# Designing a minibinder against a HicB family antitoxin

The target is a bacterial HicB family antitoxin from a type II toxin-antitoxin system, or possibly one domain of it. Its binding site spans strands, neighboring loops and a helical surface, with acidic side chains scattered around hydrophobic patches.

Target sequence: MKNIEMTAVFEPCDEGGFIAYVQEIPGINTQGETIEEAKENLADAVNLVFEEMRATIKKGRTSKLITQTMTFSF

Starting minibinder, 91 residues: SEKKRKLKEFLKTLQDIEKMIEGEGESLSISAKLQVALAVGEIIEEAKKYRSIRKGAARVAKLVRKAKNVKEGLKIVRDEIKRVREMIAAA

In silico complex, binder last:
Amino acid sequence: MKNIEMTAVFEPCDEGGFIAYVQEIPGINTQGETIEEAKENLADAVNLVFEEMRATIKKGRTSKLITQTMTFSF
Amino acid sequence: SEKKRKLKEFLKTLQDIEKMIEGEGESLSISAKLQVALAVGEIIEEAKKYRSIRKGAARVAKLVRKAKNVKEGLKIVRDEIKRVREMIAAA
Repeated sequence: MKNIEMTAVFEPCDEGGFIAYVQEIPGINTQGETIEEAKENLADAVNLVFEEMRATIKKGRTSKLITQTMTFSF
Repeated sequence: SEKKRKLKEFLKTLQDIEKMIEGEGESLSISAKLQVALAVGEIIEEAKKYRSIRKGAARVAKLVRKAKNVKEGLKIVRDEIKRVREMIAAA
């Protein structure tokens, strides 16, 4: 079973710390003092993007929509 | 100085965020939280050379994500505005 995968990039910064982003989701940049912290912040930001996308899709449609959460695996 | 210019850009971004959050009702929407994350994410990239600016921007995004309501969100942003103004004055 294969899941949808994303590419996390961690850039070490001068004087310490890391910037993190997902190559597939432009515009989201996070930071952490360690890779672990940057990873947690990135995961939270990505989750926020998907929460907003789900909310936006519902608002743009009629009240008769049937919606369902799915996990995609390949 | 380049740092002072970047601090002023961060301040401008924070002030824009403050105005956006002030336009919310009592609850802080997912859309507003995402707009904050996108705005400070730009600052993080553009000012990545300056650790204090990156940390401040990341702090705002993280705390606003966890904020329970508009009142909390405004406090977070206003506290950072104060910190940035102090840094500009010291630069």

The binder meets the site with its second and third helices and the loop between them. Every mutation is in the binder, and each variant is made from the best design so far. All structures and outcomes come from comparing computer predictions, and none is measured.

## Helix 2 and the adjoining helix 3

G41S is predicted to be neutral for binding. The binder's G41 already hydrogen bonds to target N29 through its backbone. Serine adds hydrogen bonds to the backbone of target G27 and N29 and rests against I28, but these bring no clear benefit, so glycine stays.

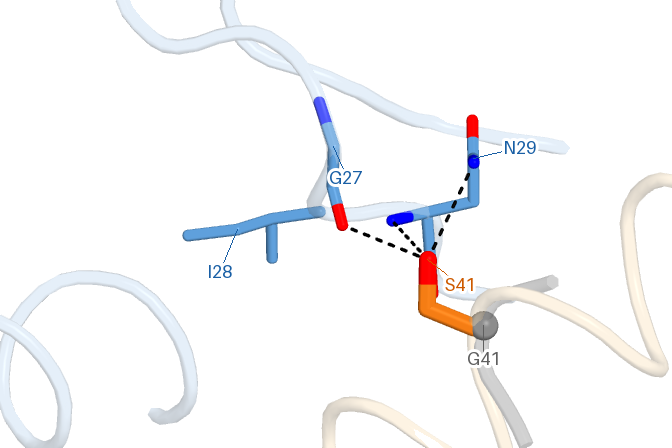
G41S beside target G27, I28 and N29, with the old side chain in gray, the new one in orange and target residues in blue. Dashes in these pictures mark polar contacts in a single prediction; only those that persist from model to model count as bonds in the text.

Applied to the starting design, R51L+R54Q+R65L is expected to disfavor binding. Binder R51 and R65 form salt bridges with target E33 and D44, while R54 lies across target C13, I19 and Q31. The variant cannot be placed reliably on the target. Losing so much positive charge against an acidic surface is a plausible cause, though no single mutation can be blamed.

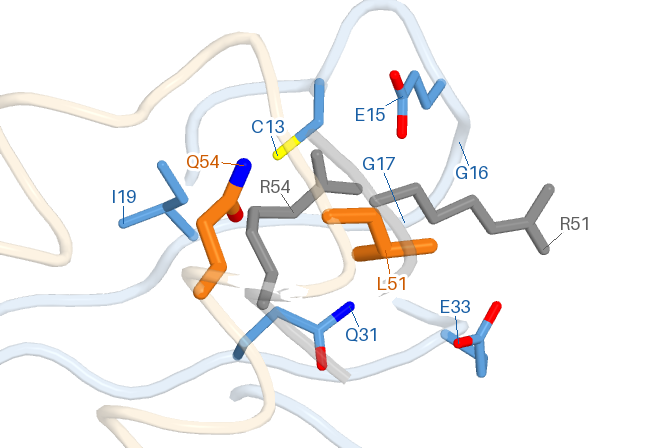
R54Q and R51L near target C13, E15, I19, Q31 and E33.

Against the target, the I30V+G41K+K55R form is predicted to perform worse than the starting design. It shortens the binder side chain touching target E51 and E52, puts a long one beside N29 and changes the one next to E33. The modelled placement is uncertain, so crowding at position 41 is only a guess.

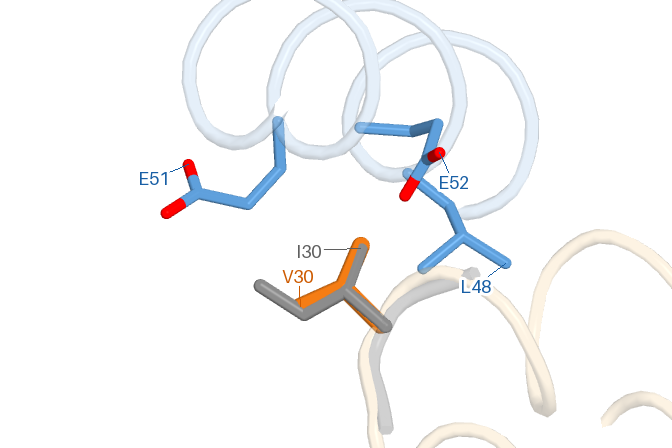
I30V near target L48, E51 and E52.

The predicted outcome of I30K+L34I+I44M for engaging the target is a loss. All three original residues make nonpolar contacts: I30 with target E51 and E52, L34 with L48, V49 and E52, and I44 with I19 and N29 through Q31. Reshaping them together may spoil the fit, but no dependable complex emerges to show how.

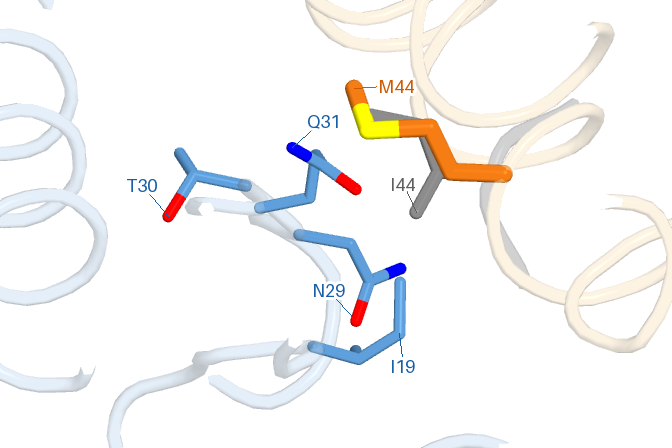
I44M near target I19, N29, T30 and Q31.

## Around the target's Q31, I28 and E33

There is reason to expect that A58Q makes binding much stronger. Alanine in helix 3 hardly reaches target Q31. Glutamine hydrogen bonds to its backbone and lies against both Q31 and N41, while binder R54 gains a hydrogen bond to Q31. A longer polar side chain apparently bridges a gap, outweighing lost contacts between binder S31 and target E52 and between binder L38 and target I28. A58Q is carried forward.

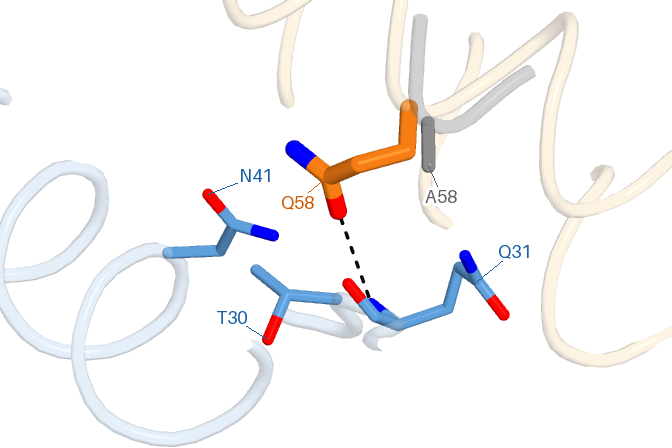
A58Q with target T30, Q31 and N41.

The sequence containing L38K is predicted to bind more tightly. Leucine now only grazes target G27 and I28, whereas lysine settles against I28. Hydrogen bonds also appear from binder S31 to target E52 and from the G41 backbone to N29. Lysine may suit this spot because its carbon chain can cover I28 while its charge complements a generally acidic target. L38K joins A58Q in the best design so far.

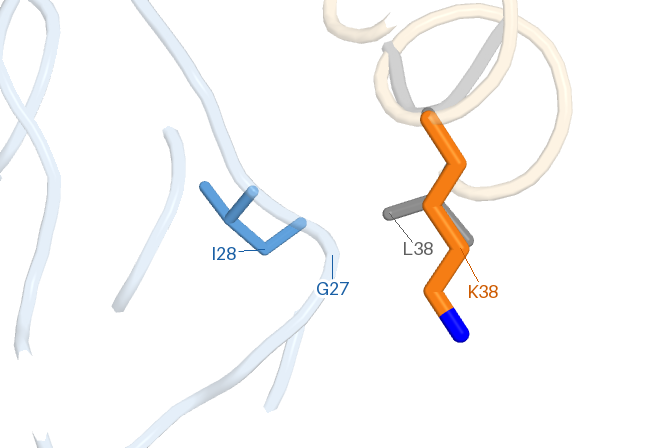
L38K beside target G27 and I28.

K55R is neutral for predicted binding. The helix 3 lysine already touches target E33, and arginine adds a salt bridge. Binder R51 pairs with that glutamate too, so another partner may add little. Lysine stays.

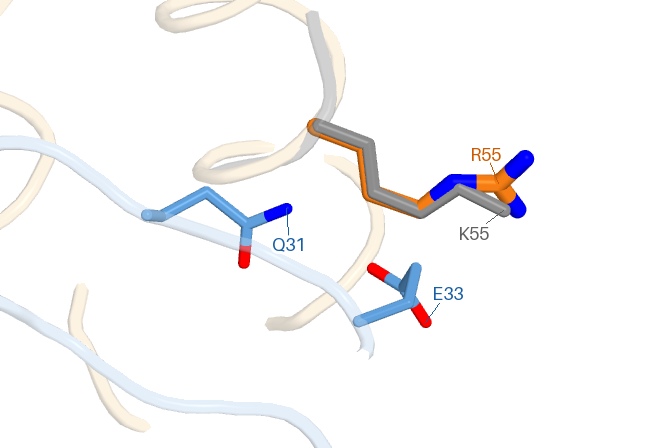
K55R near target Q31 and E33.

## The target's helical surface and strands

Applied to the best design so far, I30M+S31A+K33V strongly disfavors binding in the prediction. M30 still touches target E51 and E52, and V33 still touches L48, but A31 cannot make the serine's hydrogen bond to E52. Binder K38 also leaves target I28. Helix 2 may sit less well, although the individual effects cannot be separated.

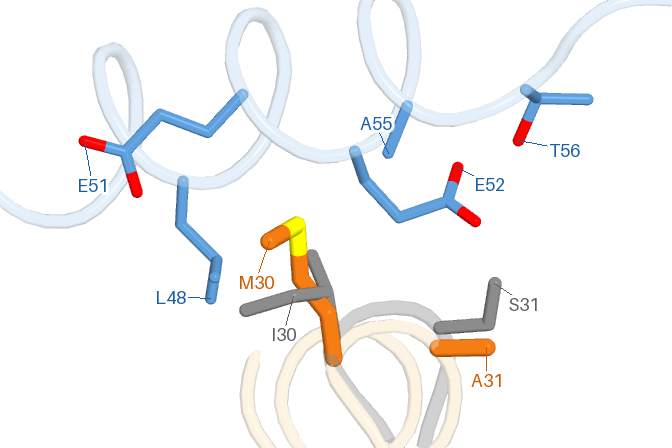
I30M and S31A near target L48, E51 and E52.

The L34A+R51H+R54H form is modelled as performing on a par with the best design so far. A34 gives up target L48 and V49, H51 trades the E33 salt bridge for a hydrogen bond, and H54 keeps C13 and Q31 but loses I19 and G16. Binder K38 shifts to touch target V49 and pair with E52, which may compensate. None of these mutations is kept.

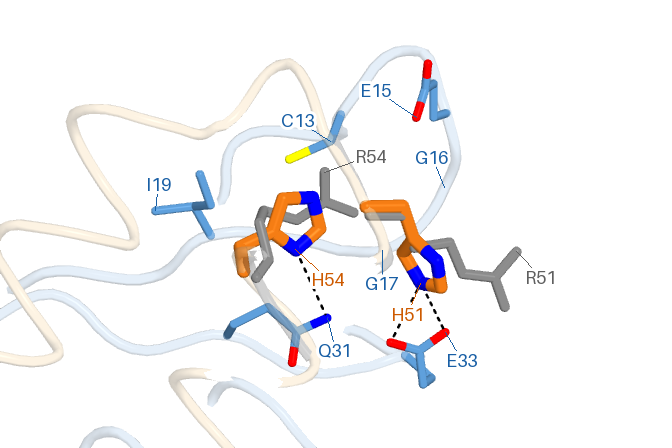
R51H and R54H near target C13, E15, I19, Q31 and E33.

For R51H+Q58T+R65I, the computed outcome is a large loss of engagement. T58 still hydrogen bonds to target Q31 but loses the bond to its backbone and the contact with N41. H51 loses target E15, and I65 keeps L48 while giving up the arginine's bonds to D44 and E51. New salt bridges from binder K62 and K66 to target E37 and D44 do not offset this. Shortening position 58 is a reasonable suspect, given the earlier gain there.

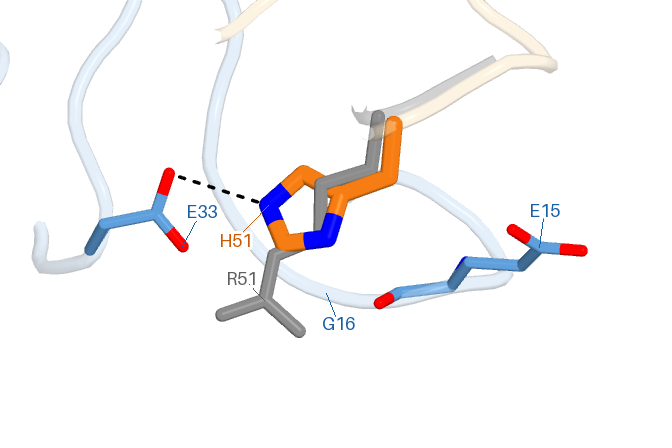
R51H near target E15, G16 and E33.

I44W can be expected to make binding much weaker. The helix 2 isoleucine fits against target I19, N29, T30 and Q31. Tryptophan retains I19 and N29 but loses T30 and Q31, and binder R54 loses its hydrogen bond to Q31. Despite new contacts elsewhere, the large ring seems a poor match for this patch.

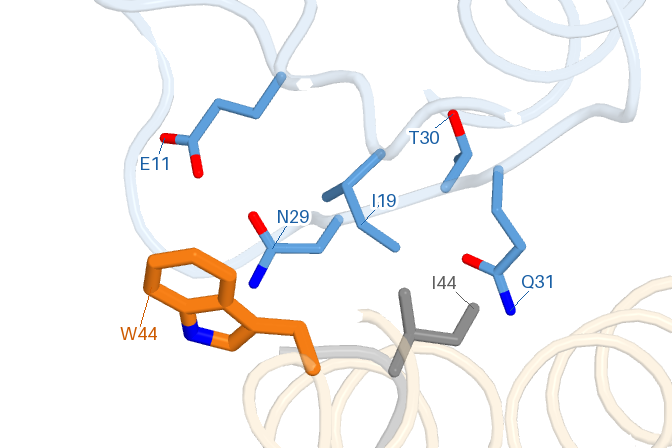
I44W with target I19, N29, T30 and Q31.

The sequence containing R65N is predicted to bind with about the same tightness. Arginine in helix 3 hydrogen bonds to the target's D44 backbone, touches L48 and pairs with E51, while asparagine merely brushes D44 and L48. Those arginine contacts thus appear dispensable here, but the mutation offers no gain and is dropped.

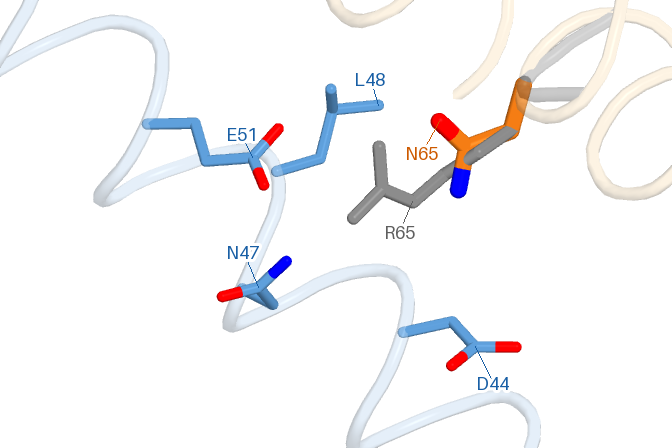
R65N near target D44, L48 and E51.

## The binder's loop and flanking helices

I44A+K48Q+Y50F is predicted to be unfavorable for binding. A44 keeps only a faint contact with target I19. In the loop, Q48 replaces the salt bridge to target E11 with a hydrogen bond, and position 50 stays marginal to E15 with either ring. Reduced burial and the lost charge pair could both contribute.

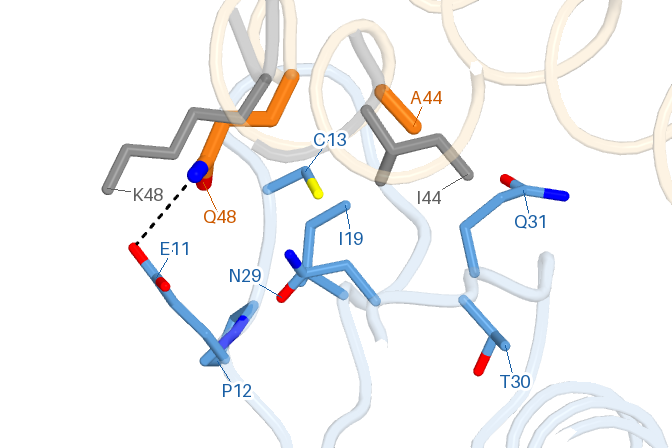
K48Q and I44A near target E11, I19, N29 and Q31.

Applied to the best design so far, G41L is expected to disfavor binding strongly. Glycine lets the helix 2 backbone hydrogen bond to target N29, and with leucine the complex is no longer predicted reliably. Since serine is tolerated in the starting design, the likely explanation is room for only a small side chain.

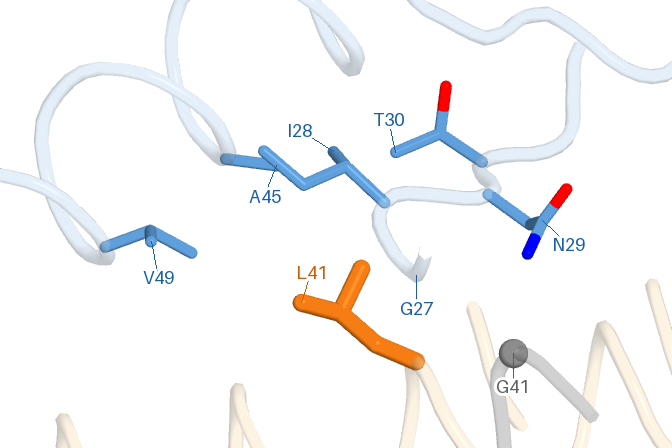
G41L near target G27, I28, N29 and V49.

Against the target, the K38L+Q58A+R65N form performs far worse in the prediction than the best design so far. L38 touches target G27 in place of I28, A58 loses the Q31 backbone bond and N41, and N65 makes only slight contact with D44 and L48. Because R65N alone is neutral, undoing the two earlier gains probably explains the drop.

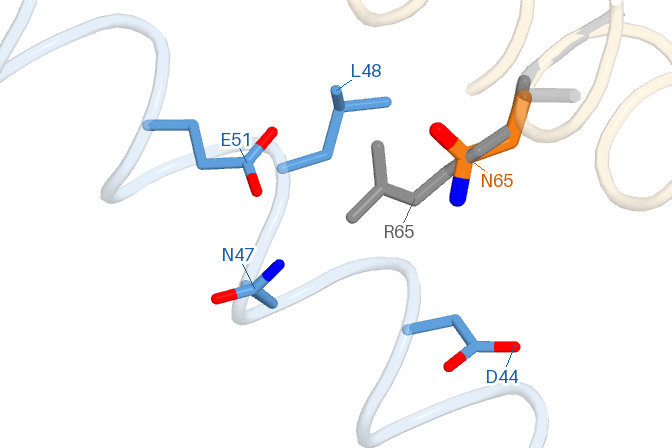
R65N beside target D44, N47, L48 and E51.

The predicted outcome of R51H alone is essentially no change in engagement. Histidine keeps a backbone hydrogen bond to target E15 and replaces the E33 salt bridge with a hydrogen bond. Arginine stays, but seems inessential. This points toward Q58T or R65I, or the combination, as the source of the earlier large loss.

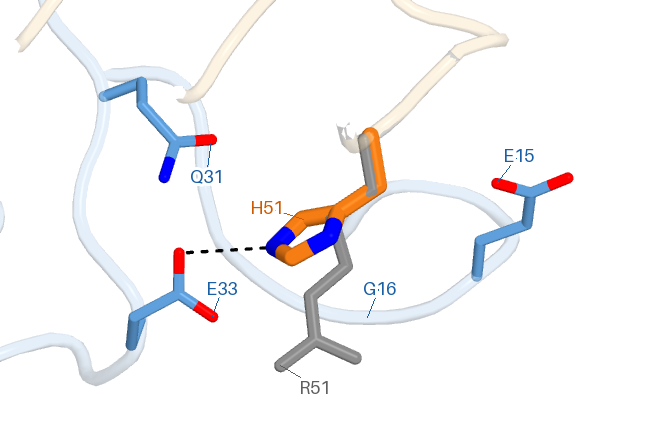
R51H with target E15, G16, Q31 and E33.

There is reason to expect that E45D makes binding neither stronger nor weaker. The helix 2 glutamate sits close to the like charge of target E11. The shorter aspartate avoids that approach and touches N29, but easing the repulsion this way seems insufficient, and the mutation is not kept.

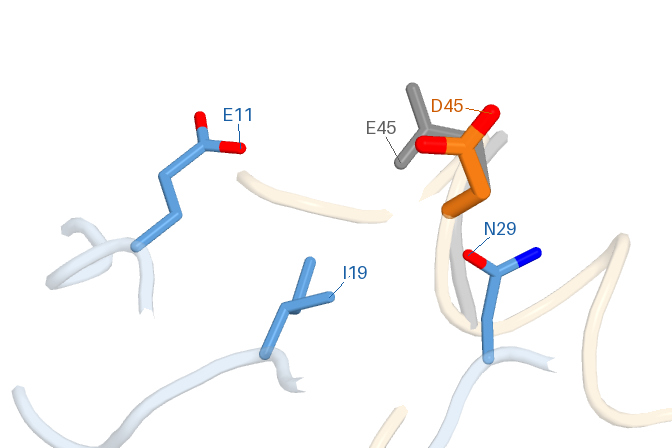
E45D near target E11, I19 and N29.

The sequence containing K6L+E45K+K55R is predicted to bind more tightly. Position 6, in helix 1, makes no lasting target contact with either residue. K45 removes the negative charge near target E11 and touches N29, while R55 adds a salt bridge to E33. Binder K48 gains a backbone hydrogen bond with target D14 and R65 pairs with D44, although G41 and I44 lose their contacts with N29. Since K55R alone is neutral, charge reversal at 45 is an appealing explanation, but no variant isolates it. All three mutations are kept.

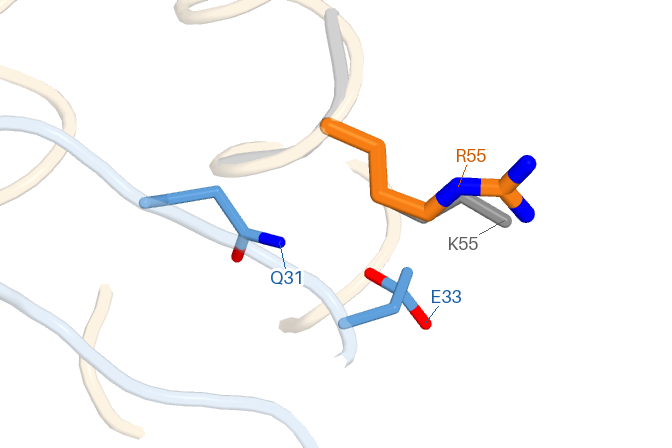
K55R beside target Q31 and E33.

## The complete interface

The best design overall carries K6L+L38K+E45K+K55R+A58Q. It is predicted to bind far better than the start, with a confidently modelled interface.

Final sequence: SEKKRLLKEFLKTLQDIEKMIEGEGESLSISAKLQVAKAVGEIIKEAKKYRSIRRGAQRVAKLVRKAKNVKEGLKIVRDEIKRVREMIAAA

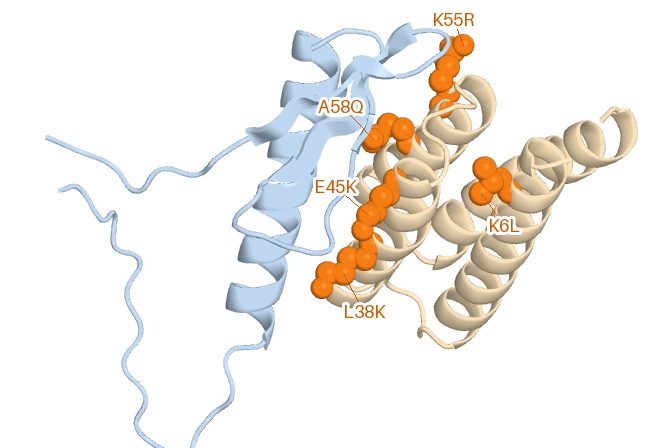
The whole final complex, with the target in pale blue, the binder in pale orange and side chains that differ from the start as orange spheres.

The predictions favor a binder that fits closely around the target's I19 and Q31. Binder position 58 does best with glutamine, which reaches the Q31 backbone and N41. Position 44 suits a medium hydrophobic side chain such as isoleucine, position 41 a very small residue, and position 38 lysine against target I28. Binder I30, K33 and L34 cover the target's helical surface from L48 to E52, though their roles are tested only in combinations.

Around this center, the predictions favor basic residues, with binder K48 at target E11, R51 and R55 at E33, R65 at D44, and K45 in place of an acid. Individual salt bridges can be dispensable, as positions 51 and 65 show. The changes to avoid are bulk at 41, a large ring at 44, alanine at 58, and probably stripping several arginines or reshaping positions 30 to 33 at once.